The nanobody in this run covered a mostly helical surface of an AMED_5909 family protein from Allokutzneria. That surface runs from a stretch near the target's N-terminus across the side of a long helix, where alanines lie among charged and polar side chains. Every structure and binding effect described here was predicted by computation, and none was measured.

Target sequence: MRVTTWSQAMGVRTLRDAHEAVRQLRPAPDAPLRDWRDFHERSAAVYTQVADVDRGHHHEALYWVNRDTERAHDFAQLIDRAIRGPR

Starting nanobody: QVQLAESGGGLVQPGGSLRLSCSASGGFSGFSIVGWYRQAPGKQRELVASIDLGPSGDTNYADSVKGRFTISRDNVEKRVYLEMNNLKPEDTAVYYCNAPTTRGRYWGQGTQVTVSS

The predicted pose of the binder on its target:
């Protein structure tokens, strides 16, 4: 399944299609911190939706929700420190 | 704890229109994507429409509703809407708004839409 937007990715119905959609929307390694935070927030949303629809992979989808949630939080803290400066 | 509230459902004749509204306690600040979902008796919940709350504002629709439904946001009223036109009996379902966040999953009670002659 090919997607070009996160709104399209919210329509995937299997863990496999979620992985492919998330991969297609992954930012470049050197993208700004905000882009990485936004990626992980949206990836978590996709896996959250899939956890309810792809019942055979419920726990696996939740694993990815939790991982993305932690990464989004980590990037949010990095952004906050960058705005406020070292202290 | 974010609470979602759906409203605007009802009974309409085929060809009729309804506008569903979704509000979140505290507004939609911090949310990335909002989706409208529906579930008819005996069927799985399906995505009807979604909107990216970031600068892109990208939307997506299920094929069965393209051209008839429009999802939108109103930053002033802090609501997300689903405008449903040319309603058909197959649109009969409980409609839910959902705003999956990094803090968890949140489903409201839903709003019933019934399309019957």
């Amino acid at each position: 399944m090919r997607v070009t937007t996160w709104s399209q990715a919210m329509g995937v119905r299997t863990l496999r299609d979620a992985h492919e959609a998330v991969r297609q929307l992954r930012p470049a390694p050197d993208a700004p911190l905000r882009d990485w935070r936004d990626f992980h927030e949206r990836s978590a949303a996709v896996y959250t939706q899939v956890a309810d629809v792809d019942r055979g992979h419920h726990h696996e989808a939740l694993y990815w929700v939790n991982r993305d949630t932690e990464r989004a939080h980590d990037f949010a803290q990095l952004i906050d420190r960058a705005i406020r400066g070292p202290r | 704890q974010v609470q979602l509230a759906e409203s605007g459902g009802g009974l309409v004749q085929p060809g009729g229109s309804l506008r569903l509204s979704c509000s979140a306690s505290g507004g939609f600040s911090g949310f990335s994507i909002v989706g409208w979902y529906r579930q008819a008796p005996g069927k799985q919940r399906e995505l009807v429409a979604s909107i990216d709350l970031g600068p892109s504002g990208d939307t997506n629709y299920a094929d069965s509703v393209k051209g008839r439904f429009t999802i939108s946001r109103d930053n002033v009223e802090k609501r997300v809407y689903l405008e449903m036109n040319n309603l058909k009996p197959e649109d009969t379902a409980v409609y839910y708004c959902n705003a999956p966040t990094t803090r968890g999953r949140y489903w409201g009670q839903g709003t019933q839409v019934t399309v019957s002659s």

Residues are numbered sequentially along each chain, not by an antibody scheme. In the starting model, the binder's CDR1 lay against target Trp6, Met10, Glu41 and Arg42, and CDR2 met Thr5, Ser7 and Arg42. CDR3 reached along the helix from Glu41 to Thr48, while framework residues added contacts that included Met10 and Gln49.

The first variant, I33Y in CDR1, was predicted to be strongly deleterious. The binder's Ile33 had nestled against target Trp6, Met10 and the side chain of Arg42. With tyrosine there, the model could not place the nanobody with confidence. A long, rigid phenol probably demanded more room than this partly hydrophobic patch offered.

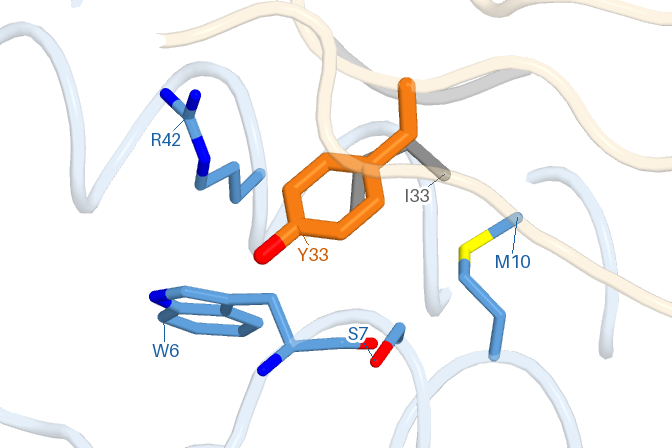
I33Y laid onto the earlier design's pose near target Trp6, Ser7, Met10 and Arg42, with the old side chain gray, the new one orange and target residues blue. Dashes in these pictures mark polar contacts in a single prediction; some don't hold up in repeat predictions, and the text doesn't count them.

With S50R in CDR2, computed binding went down sharply. The binder's Ser50 had sat against target Ser7 and hydrogen bonded to its backbone, and the arginine variant gave no reliable complex. A serine that reaches the opposing main chain leaves little space, so a much longer side chain was plausibly hard to accommodate.

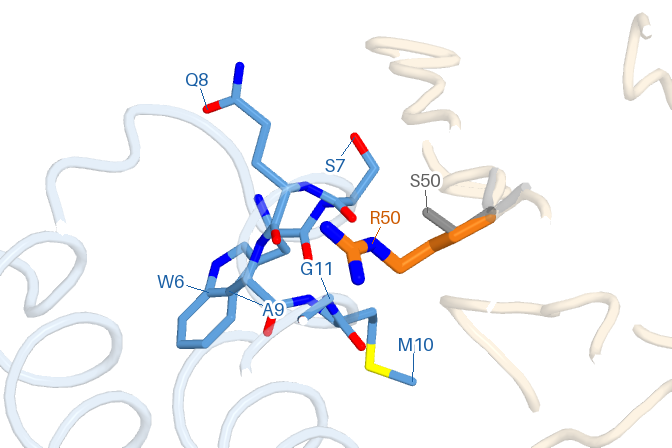
S50R superposed on the earlier pose, beside target residues Trp6 through Gly11.

D52F, also in CDR2, made the nanobody far less likely to bind, by the model. The binder's Asp52 had formed a salt bridge with target Arg42. Phenylalanine removed the negative charge and added a bulky ring, and no convincing arrangement emerged. This variant alone could not separate those two effects.

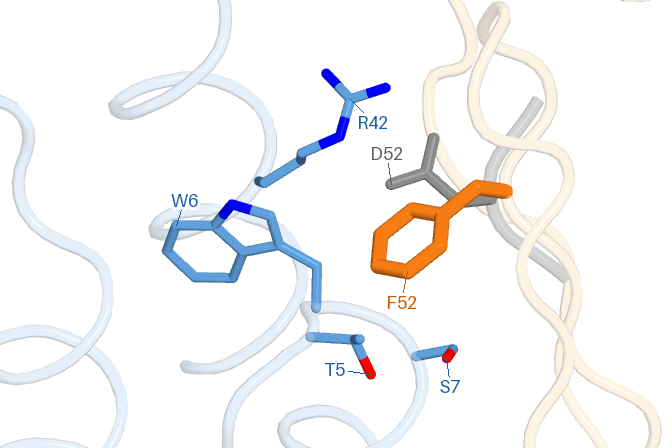
D52F overlaid on the earlier pose, with target Thr5, Trp6, Ser7 and Arg42.

I33F was predicted to weaken binding greatly. The isoleucine's contacts with target Trp6, Met10 and Arg42 again gave way to an uncertain placement. Since phenylalanine lacks tyrosine's hydroxyl and fared badly too, the aromatic ring itself looked like the difficulty.

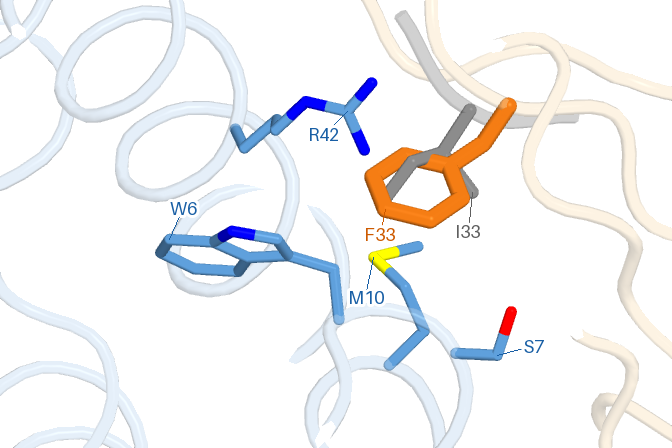
I33F with target Trp6, Ser7, Met10 and Arg42.

Predicted binding was improved by T59S in CDR2, and this variant became the best design so far. The binder's residue 59 hydrogen bonded to target Ser7 through its backbone both before and after, so the local contact did not explain the gain. The nanobody did shift on the target, and removing threonine's methyl group may have let it settle differently. The following variants were built on T59S.

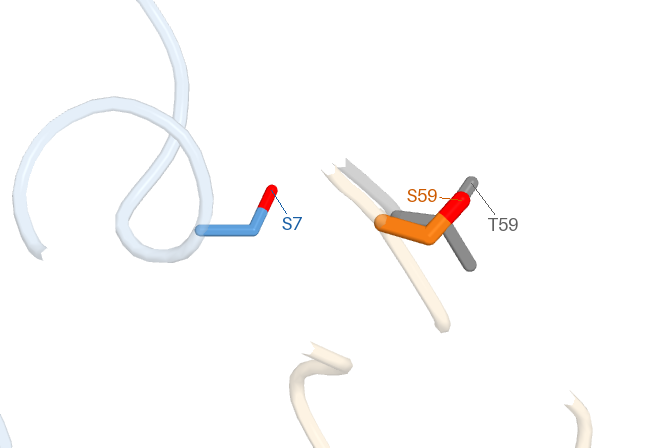
T59S next to target Ser7.

Next door, D58Y was predicted to be deleterious. Tyrosine rested against target Thr5, as the aspartate had. Elsewhere, the binder's Ser50 gained contact with target Met10, and its Pro100 and Thr101 with Glu41, while its Thr102 left target Thr69. The added contacts brought no net benefit, and the ring found no new partner of its own.

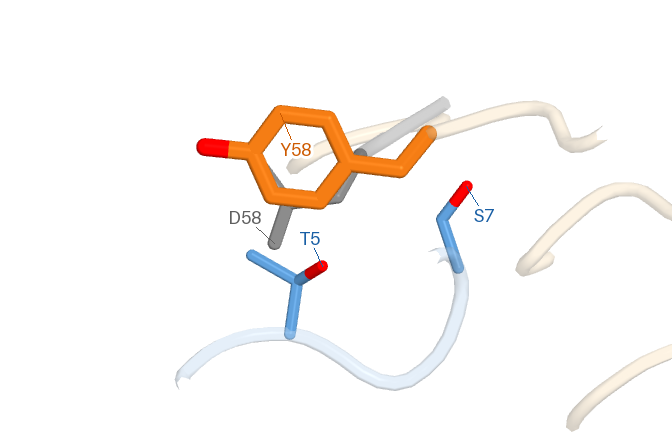
D58Y alongside target Thr5 and Ser7.

S50F brought a large fall in computed binding. The ring lay against target Ser7 and Met10, but serine's hydrogen bond to the Ser7 backbone was gone. The binder's Ser59 and Asn60 also lost Ser7, and its Leu47 lost Met10. New contacts from binder Arg105 to target Val65 and from binder Trp107 to target Thr48 did not compensate. Taken with the arginine result, this suggested that bulk at position 50 pushed neighboring residues away from the target's N-terminal stretch.

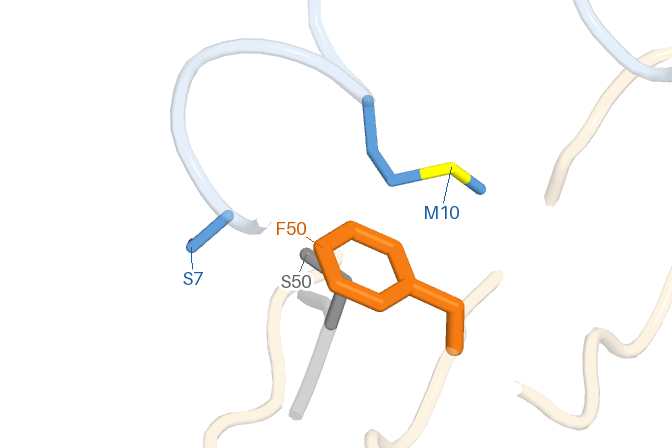
S50F with target Ser7 and Met10.

The D58L variant was much less likely to bind, according to the model. Leucine kept the contact with target Thr5. The backbone hydrogen bonds to target Ser7 were rearranged, with the binder's Leu58 and Asp52 each gaining one and its Ser59 losing its own. A hydrophobic side chain seemed to offer no advantage over aspartate here, although the contacts did not account for so large a drop.

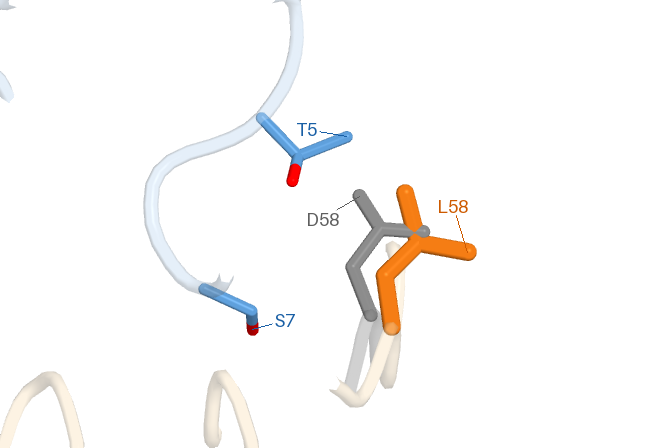
D58L beside target Thr5 and Ser7.

For I33S, predicted binding was greatly reduced. The nanobody moved, and Ser33 lay against target Trp36 instead of Trp6, Met10 and Arg42. The binder's Asn60 also lost target Ser7, and its Thr102 lost Thr69. A small polar side chain probably supplied too little hydrophobic surface to hold CDR1 at its original site.

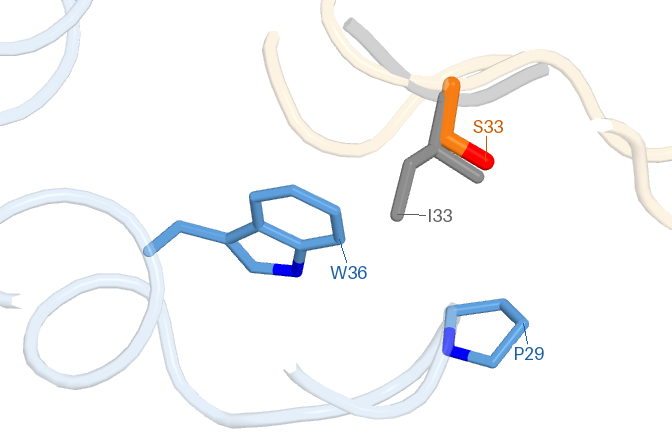
I33S with the old binder laid onto the new pose, near target Pro29 and Trp36.

I33V was predicted to be highly deleterious in the T59S background. Where isoleucine had met target Trp6, Met10 and Arg42, valine left the model without a dependable docking. Valine is also hydrophobic and beta-branched, and only one carbon smaller, so its chemistry offered no obvious reason for an effect of this size.

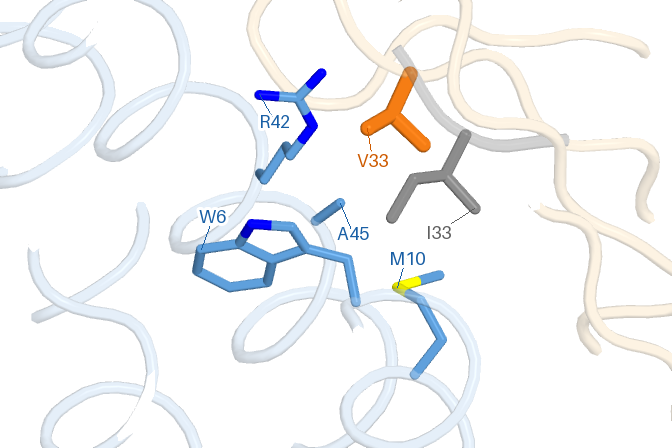
I33V with target Trp6, Met10, Arg42 and Ala45.

Computed binding dropped steeply with S32D in CDR1. The binder's Ser32 had been touching target Arg42, which might seem a natural partner for an aspartate, yet the variant could not be positioned with any certainty. Target Glu41 lies immediately beside that arginine, and repulsion from it may have outweighed any attraction.

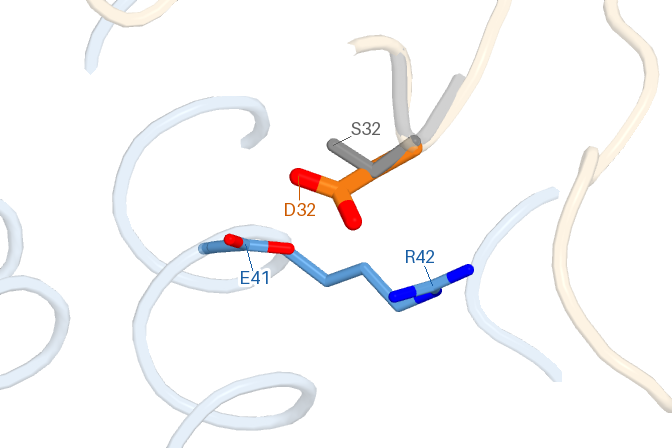
S32D placed on the earlier pose, by target Glu41 and Arg42.

R105E in CDR3 was predicted to weaken binding severely. In the best design so far, the binder's Arg105 hydrogen bonded to target Gln49 and formed a salt bridge with the target's Asp52. No trustworthy complex was found with glutamate. The mutation both removed those interactions and brought a negative charge toward the target's aspartate, where repulsion would be expected.

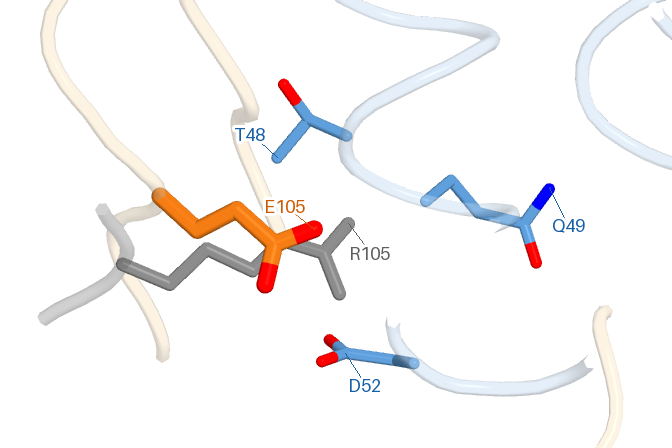
R105E with target Thr48, Gln49 and Asp52.

At the binder's own Asp52, D52R made binding far less likely in the model. The aspartate had both leaned against target Arg42 and paired with its charge. Arginine would have set two positive groups face to face, a reasonable explanation for the model's failure to settle on a complex.

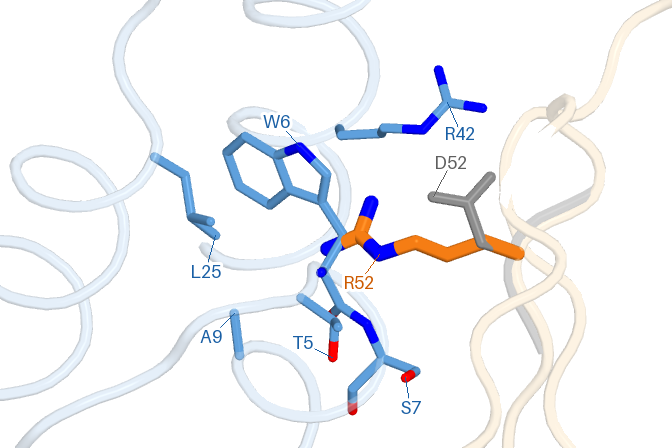
D52R laid onto the earlier pose, among target Thr5, Trp6, Ser7, Ala9, Leu25 and Arg42.

D52N also reduced predicted binding by a large margin, and its placement was again unreliable. This was the more informative comparison, because asparagine keeps nearly the size and shape of aspartate but cannot form the salt bridge to target Arg42. With aromatic, basic and neutral amide replacements all faring poorly, the negative charge appeared to be what this position needed.

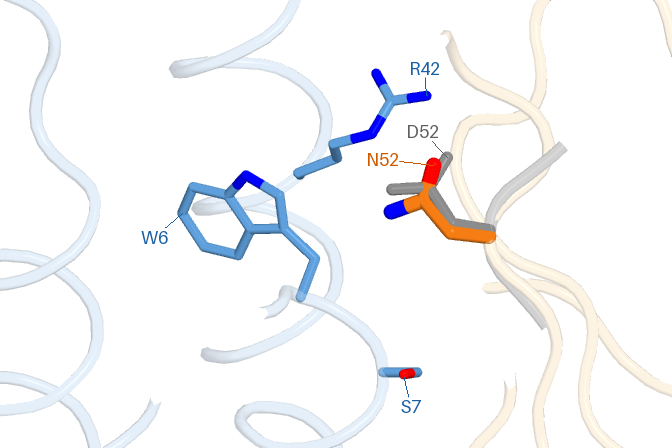
D52N superposed on the earlier pose, near target Trp6, Ser7 and Arg42.

With D58S, computed binding fell a long way. Serine gave up the contact with target Thr5 and only grazed Ser7, while the binder's Ser50 picked up target Met10. Losing Thr5 could not be the whole explanation at this position, since tyrosine and leucine had kept it and still done worse than aspartate. All three lacked the carboxylate, which may have mattered for electrostatics or loop shape, though no salt bridge pointed to such a role.

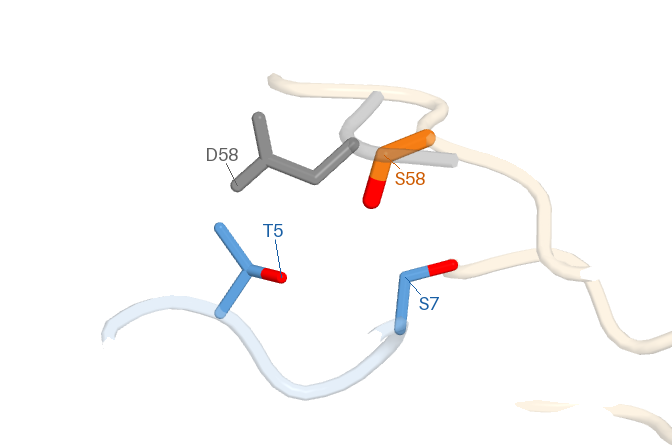
D58S with target Thr5 and Ser7.

R105T was predicted to strengthen binding, and T59S/R105T became the best design so far. Threonine surrendered the arginine's hydrogen bond to target Gln49 and its salt bridge to target Asp52, and merely brushed Thr48 and Val65. The gains lay elsewhere. The binder's Ser32 formed a hydrogen bond to target Asp38 and a backbone hydrogen bond to Arg42, and its Ser50 reached Met10, although its Thr102 lost Thr69.

The salt bridge was therefore dispensable in the model, which made the introduced negative charge the likelier problem with R105E. A compact, neutral residue may have allowed a closer fit across the rest of the interface.

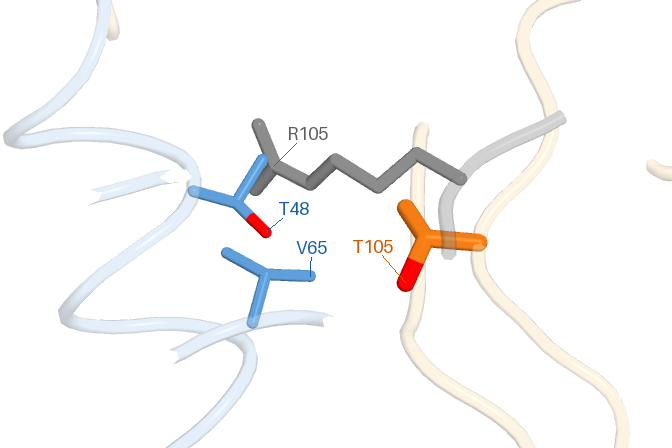
R105T with the old binder laid onto the new pose, beside target Thr48 and Val65.

I33V, now made on T59S/R105T, was predicted to be beneficial and was carried forward. Isoleucine had touched target Met10 and Arg42, whereas valine sat against Arg42 and Ala45. In the binder's framework, Tyr37 gained a hydrogen bond to the backbone of target Gln49, and Arg45 came against the target's Asp52. Binder Thr102 added a backbone hydrogen bond to target Glu41, while binder Ser32 lost its bond to Asp38.

The same mutation had been strongly unfavorable when Arg105 was present, and residue 105 was the only difference between the two backgrounds. One reading is that the shorter side chains together let the nanobody lie closer along the helix, with its Arg45 taking over the aspartate that Arg105 had released.

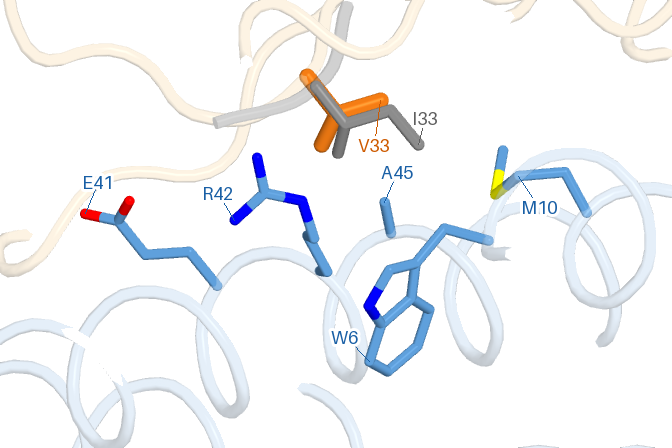
I33V with target Trp6, Met10, Glu41, Arg42 and Ala45.

The best design overall was thus I33V/T59S/R105T, with a confidently modelled interface and much better predicted binding than the starting nanobody.

Final sequence: QVQLAESGGGLVQPGGSLRLSCSASGGFSGFSVVGWYRQAPGKQRELVASIDLGPSGDSNYADSVKGRFTISRDNVEKRVYLEMNNLKPEDTAVYYCNAPTTRGTYWGQGTQVTVSS

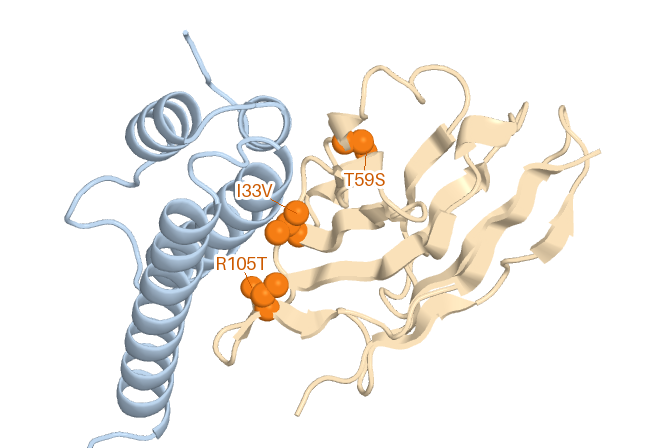
The whole final complex, with the target pale blue, the binder pale orange and the side chains that differ from the start shown as orange spheres.

For this target, the predictions favored a close fit built around its Arg42. That arginine was held by binder Asp52, whose negative charge appeared essential, and flanked by binder Ser32 and Val33. Position 32 did best as serine, which finally hydrogen bonded to target Glu41. Position 33 needed a modest branched hydrophobe, with valine preferred only alongside Thr105. Around target Ser7 and Met10, the models favored a small Ser50, supported by binder Leu47 and Asn60, with aspartate retained at 58 and serine at 59, although those two were not among the final contacts.

Along the helices, binder Pro100 covered target Glu41 and Ala45, and binder Thr102 met Arg37, Glu41, Ala72 and Ala76. The framework's Tyr37, Trp107 and Arg45 engaged target Gln49, Thr48 and Asp52 respectively, the last through a salt bridge. None of these binder positions was mutated, so their importance rested on the modelled contacts alone, while nearby position 105 did best with a small, neutral threonine. The predictions argued against aromatic rings or serine at binder position 33, bulk at 50, replacing the aspartates at 52 and 58, and adding negative charge at 32 or 105, close to the target's own acidic residues.